# Mutations in a minibinder against N-acetylmuramoyl-L-alanine amidase

Target, N-acetylmuramoyl-L-alanine amidase: MAYKANTKKRARTDFLVVHCAATKPSANIGAYDIDRWHRAQGWFCIGYHYVIRRDGTVEEGRDLEVIGAHVSGHNEYSVGICMAGGVSEKDVNVPENNFTPAQLESLKKLLLELRTKYPKARIQGHRDFPGVKKACPSFDVASWLKAEGIPNP

Starting minibinder: SIDEQLAEMNEDQLAGALNLARRHRALKRRGRSLRESIAARQMLHEMGIDFEKMDDAQSREVIRRARRFLRKARQ

This is the structural model for those sequences.
Amino acid sequence: MAYKANTKKRARTDFLVVHCAATKPSANIGAYDIDRWHRAQGWFCIGYHYVIRRDGTVEEGRDLEVIGAHVSGHNEYSVGICMAGGVSEKDVNVPENNFTPAQLESLKKLLLELRTKYPKARIQGHRDFPGVKKACPSFDVASWLKAEGIPNP
Amino acid sequence: SIDEQLAEMNEDQLAGALNLARRHRALKRRGRSLRESIAARQMLHEMGIDFEKMDDAQSREVIRRARRFLRKARQ
């Protein structure tokens, strides 16, 4: 489902950025839920380009060619991919790597597909940008890429 | 700084910051918190500004600055 958005398109894509939704493992949320939340806060639509649900289903968010709203200072040249989860069931203030095998498999497949479209784009987590002090996406993306054999230019 | 963070935001993010600061002020007056809402928690997660730790004066300053940056972004 295509979400209506701000009409400004990205001129280039330098990064594929992995996020988490900072939701509990038990929270069954997807692109539709996040779109409602972002619109309620005054955004045109969901700020991420893709959402990966807990069961591994990949949903489209903001149109891929449109500037997203997912990483301050870098939106104009990045694609945002959000995985449902990323905090503890017991305490939403505690970051936790709780992504399912299905989610990680879907993430790998999606990143490889996006890399064919954007061969120069680097893959990283939100927290890997300079000055970011948050734990998003609650795991070490660089280590995961290496473990999965995913090339990163 | 708050100014540096706001200056890097696009129009969507600035509108979000403005709304979150306003909501925080309103909720705090009633003894309630942004974190009571899954939607607000997700937005706090993305924004990088800890609105919940702000007193009223700090929140008013964020509102003032976010409106200024938003006006610039819309020119």

All structures and binding effects described here are computed rather than measured.

## The binder's loop before helix 2

For the N10Y design, predicted affinity declines sharply. Binder N10 hydrogen-bonds to the backbone of target G68, whereas the mutant cannot be placed reliably on the target. A bulky ring probably fits poorly where a small amide meets the target's main chain.

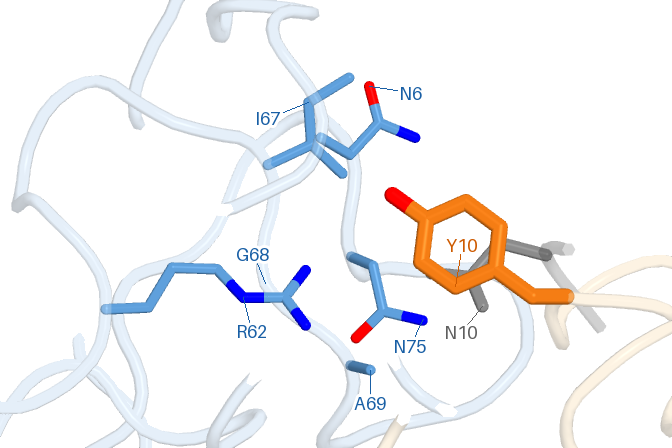
N10Y, laid onto the parent pose near target G68 and A69, with the old side chain gray, the new one orange and target residues blue. These views use one predicted model apiece and draw its polar contacts as dashes; the discussion ignores those that don't recur across predictions.

## Helix 3 and the target's aromatic residues

In silico, the affinity of R41D+E46N falls far below that of the parent sequence. In the parent, binder R41 rests against target V92, and binder E46 packs and hydrogen-bonds with target Y48. Both side chains become shorter, but without a dependable model of the complex, the loss cannot be assigned to either.

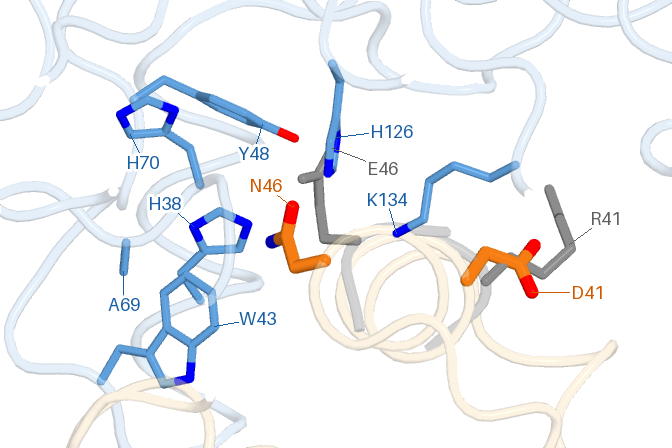
R41D+E46N, laid onto the parent pose, with target H38, W43, Y48 and H70.

Design E46M behaves as an improved binder in the predictions and becomes the parent sequence. Binder position 46 gives up its hydrogen bond to target Y48 but now packs against target H38, W43 and H70 as well as Y48. A flexible, nonpolar methionine likely suits this cluster of rings better than a carboxylate, which is costly to remove from water.

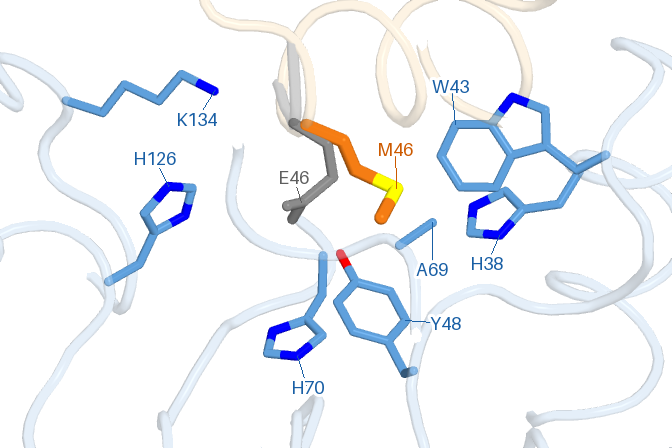
E46M with target H38, W43, Y48 and H70.

The computed verdict on A39L is much weaker binding. Binder A39 lies against target W37, and with leucine no convincing complex emerges. There seems to be too little room between helix 3 and the indole for a larger side chain.

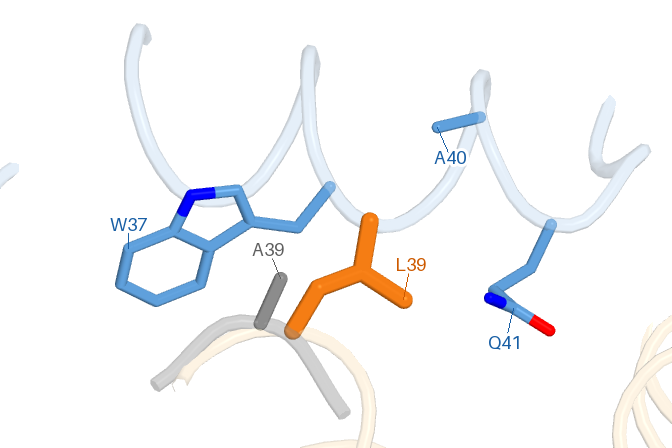
A39L with target W37, A40 and Q41.

## Helices 2 and 3 around target W37 to F44

As for E11L+D12Y, the binder is predicted to bind far worse. Binder E11 only grazes target F44, but binder D12 forms a salt bridge with target R62, hydrogen-bonds with target W43 and the F44 backbone, and packs on both and on target A69. The mutant has no reliable pose. Losing this network is a plausible cause, although the two mutations are not separated.

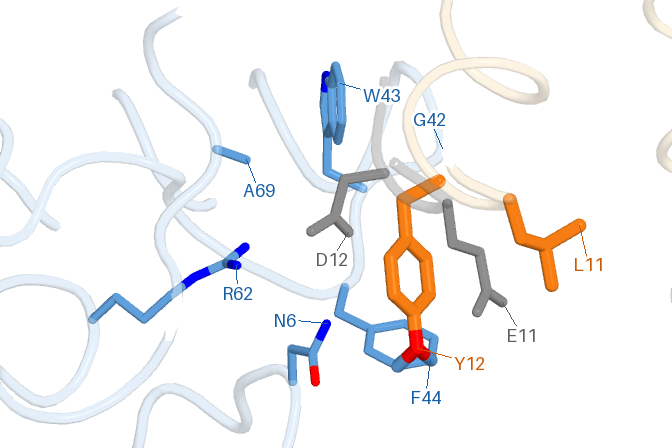
E11L+D12Y with target W43, F44, R62 and A69.

For A39G, predicted affinity improves, and the mutation joins E46M in the parent sequence. Binder position 39 now makes only slight contact with target W37, while binder E11 gains packing on target F44. Together with the leucine result, this suggests that removing bulk lets the binder settle more favorably, despite glycine's low helix propensity.

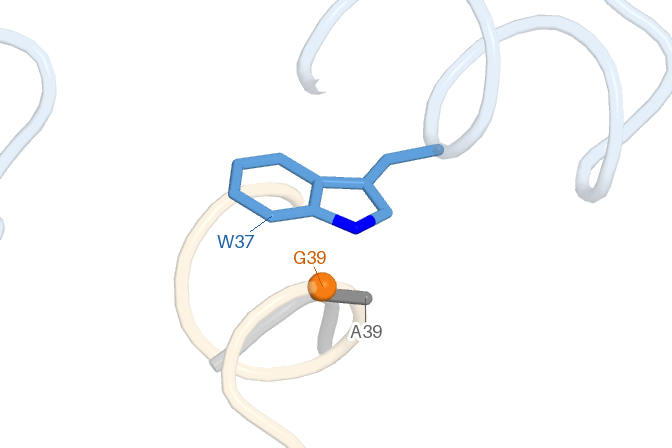
A39G with target W37.

In silico, A15R is on par with the parent sequence and is not retained. Like alanine, the arginine in binder helix 2 packs on target G42, and it adds a hydrogen bond to that residue's backbone. The new bond may only repay the cost of ordering a long side chain.

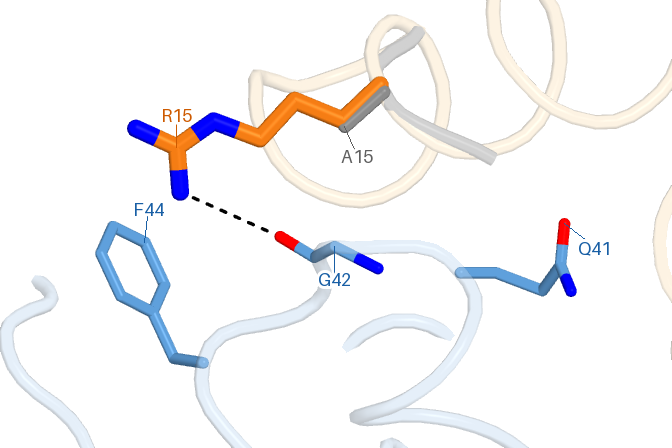
A15R with target Q41, G42 and F44.

Design Q42A is modelled as a severely compromised binder. Binder Q42, in helix 3, hydrogen-bonds to target H38, Y48 and the A21 backbone, and packs on target W37. Alanine keeps only the W37 contact, so this site appears to need a side chain that can reach its polar groups.

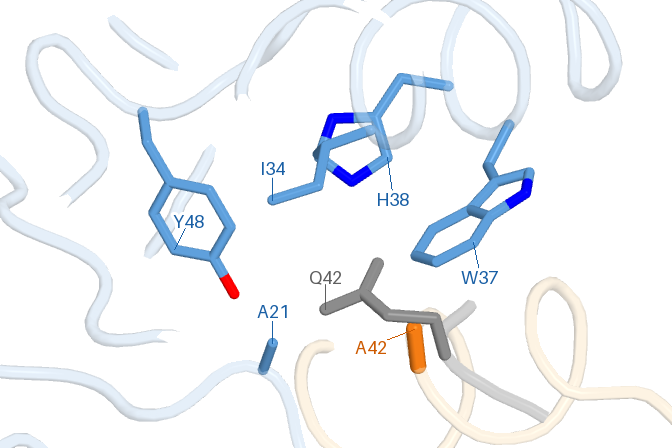
Q42A with target A21, W37, H38 and Y48.

The predicted verdict on D12E+R35I is weaker binding. Binder E12 preserves the salt bridge and hydrogen bonds but no longer packs on target A69, and binder loop position 35 loses its marginal contact with target N93. Binder N10, E11 and A15 also lose their contacts with target G68, F44 and G42, respectively. The longer acid may displace the start of helix 2, though R35I could contribute.

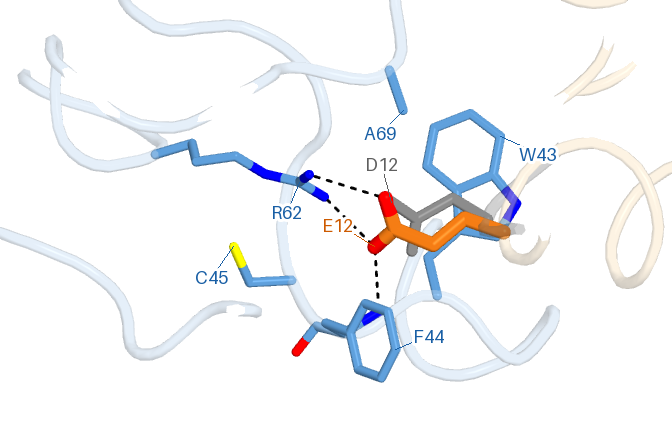
D12E with target W43, F44, R62 and A69.

## Along helix 3 and into the following loop

As for I38P+M46E, the binder ends up with far lower computed affinity. Binder I38 packs on target T23 and W37, whereas proline only brushes W37 and is liable to distort the helix. Glutamate at binder position 46 restores the hydrogen bond to target Y48 but loses packing on target H38 and W43. It reverses an earlier gain, so both mutations may play a part.

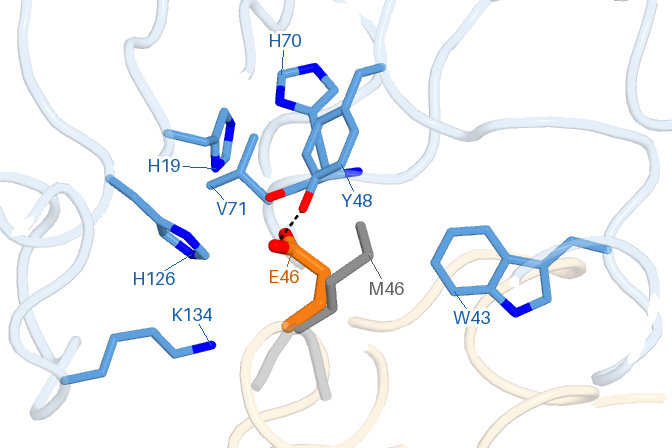
M46E with target W43, Y48, H70 and K134.

For R41Q, predicted affinity holds steady, and the parent sequence is unchanged. Either side chain at binder position 41 packs on target V92, suggesting that this contact relies on the aliphatic stem and does not need a positive charge.

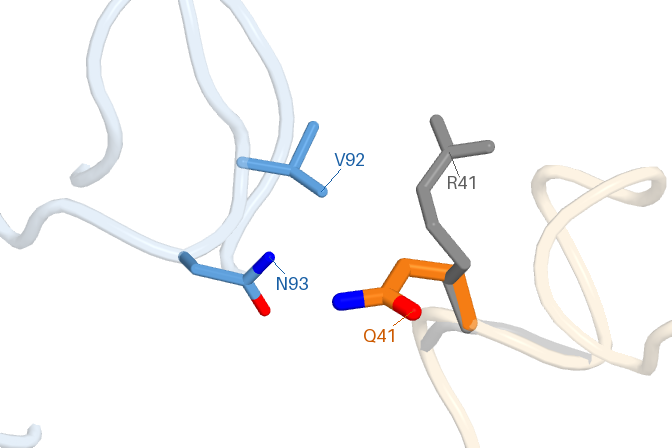
R41Q with target V92 and N93.

In silico, M47Y binds less well than the parent sequence. Binder M47, just past helix 3, lightly touches target W43 and K134. Tyrosine packs and hydrogen-bonds with W43 and adds a backbone hydrogen bond to K134. However, binder M46 loses its own backbone bond to K134, binder D12 leaves target A69, and binder E11 moves from target F44 to A5. The ring seems to gain its contacts by disturbing others.

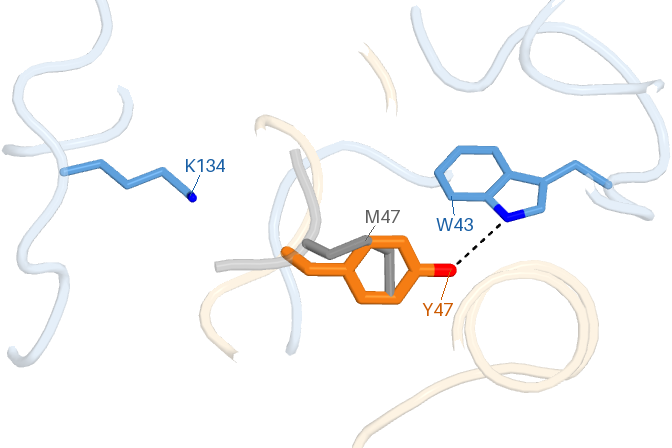
M47Y with target W43 and K134.

## The start of helix 2 and target F44

Design E11I+R35L behaves as a compromised binder in the model. Binder I11 still packs on target F44, binder L35 has no lasting target contact, and binder M46 loses its backbone hydrogen bond to target K134. These modest changes do not clearly explain the decline or tie it to one mutation.

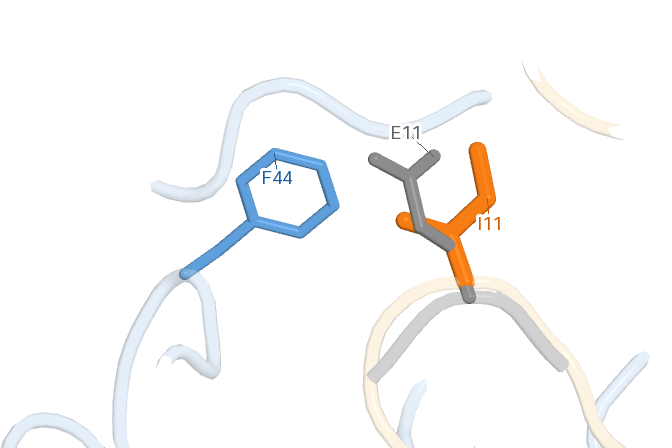
E11I with target F44.

The computed verdict on E11K is much weaker binding. Binder E11 packs on target F44, while lysine makes no stable contact. Charge reversal near target K4 may add to the penalty, since the lost packing alone seems small for so large an effect.

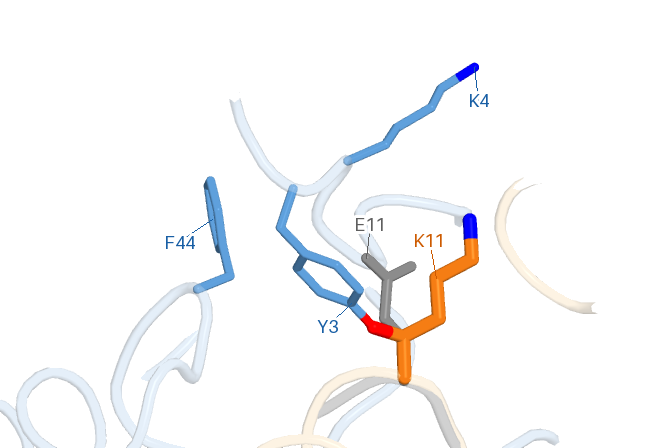
E11K with target Y3, K4 and F44.

As for D12F+R35Y, the binder is expected to bind far worse, and its position on the target becomes uncertain. Binder R35 has only a faint contact with target N93, whereas phenylalanine at binder position 12 cannot supply the salt bridge to target R62. This echoes the design containing D12Y, though again a second mutation is present.

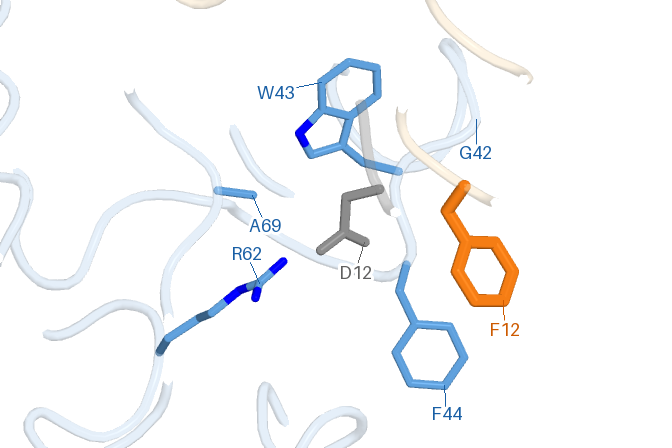
D12F with target W43, F44, R62 and A69.

## Contacts with target A21, V132 and G42

For Q42H+G48E, predicted affinity improves, and both mutations enter the parent sequence. Binder H42 keeps the hydrogen bonds to target H38 and the A21 backbone, as well as the packing on target W37. It loses the bond to target Y48 but now packs on Y48 and A21. An imidazole plausibly suits this site by combining polar atoms with a flat surface.

In the loop after helix 3, binder G48 hardly reaches target K134, whereas E48 packs on target V132. Backbone hydrogen bonding to K134 shifts from binder H45 and M46 to L44, and binder E8 gains packing on target G73. Neither mutation is tested alone, so the gain belongs to the pair.

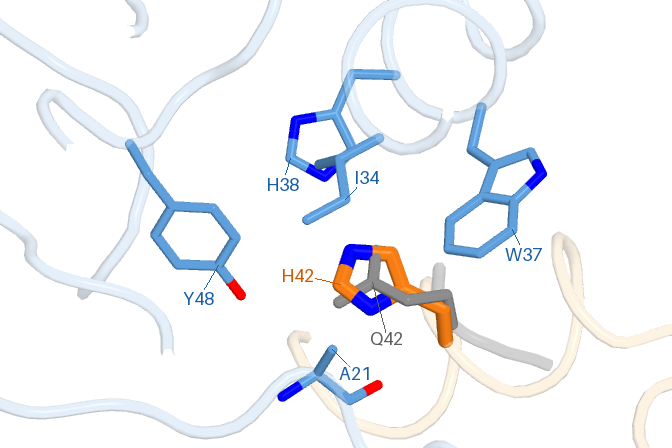
Q42H with target A21, W37, H38 and Y48.

In silico, A15R again matches the parent sequence, now in the updated background, and is not kept. Binder R15 packs on target G42 as alanine does, this time without the hydrogen bond. The longer side chain appears tolerated but offers no predicted advantage.

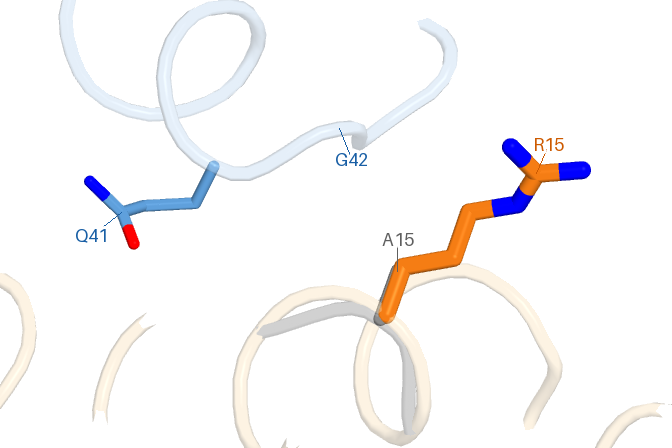
A15R with target Q41 and G42.

## What the target favors

The best design carries A39G+Q42H+E46M+G48E. It has a confidently modelled interface and is predicted to bind far better than the starting minibinder.

Final sequence: SIDEQLAEMNEDQLAGALNLARRHRALKRRGRSLRESIGARHMLHMMEIDFEKMDDAQSREVIRRARRFLRKARQ

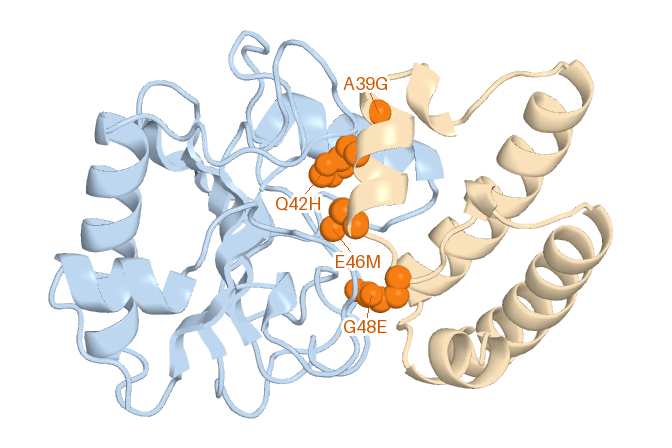
The final complex, with the target pale blue, the binder pale orange and side chains that differ from the start as orange spheres.

On binder helix 3, the predictions favor methionine at 46, among target H38, W43, Y48 and H70, and minimal bulk at 39, where glycine faces target W37. Position 42 needs a side chain that both hydrogen-bonds and packs, with histidine favored in combination with E48. Binder I38 covers target T23 and W37, while binder M43 and H45, never varied here, contact the target around W43 and C20, respectively.

Around the start of binder helix 2, the predictions favor keeping N10 against the target G68 backbone, E11 on target F44 and D12 paired with target R62. Every replacement of D12 scores as a loss, though always alongside another mutation. The binder tolerates arginine at 15 and glutamine at 41 without predicted gain.

The predictions argue against tyrosine at binder positions 10 and 47, lysine at 11, leucine at 39 and alanine at 42. Paired mutations also caution against aromatics at 12 and proline at 38. Fit appears to matter more than added contacts: M47Y makes new ones yet lowers predicted affinity, while A39G gives up local packing and raises it.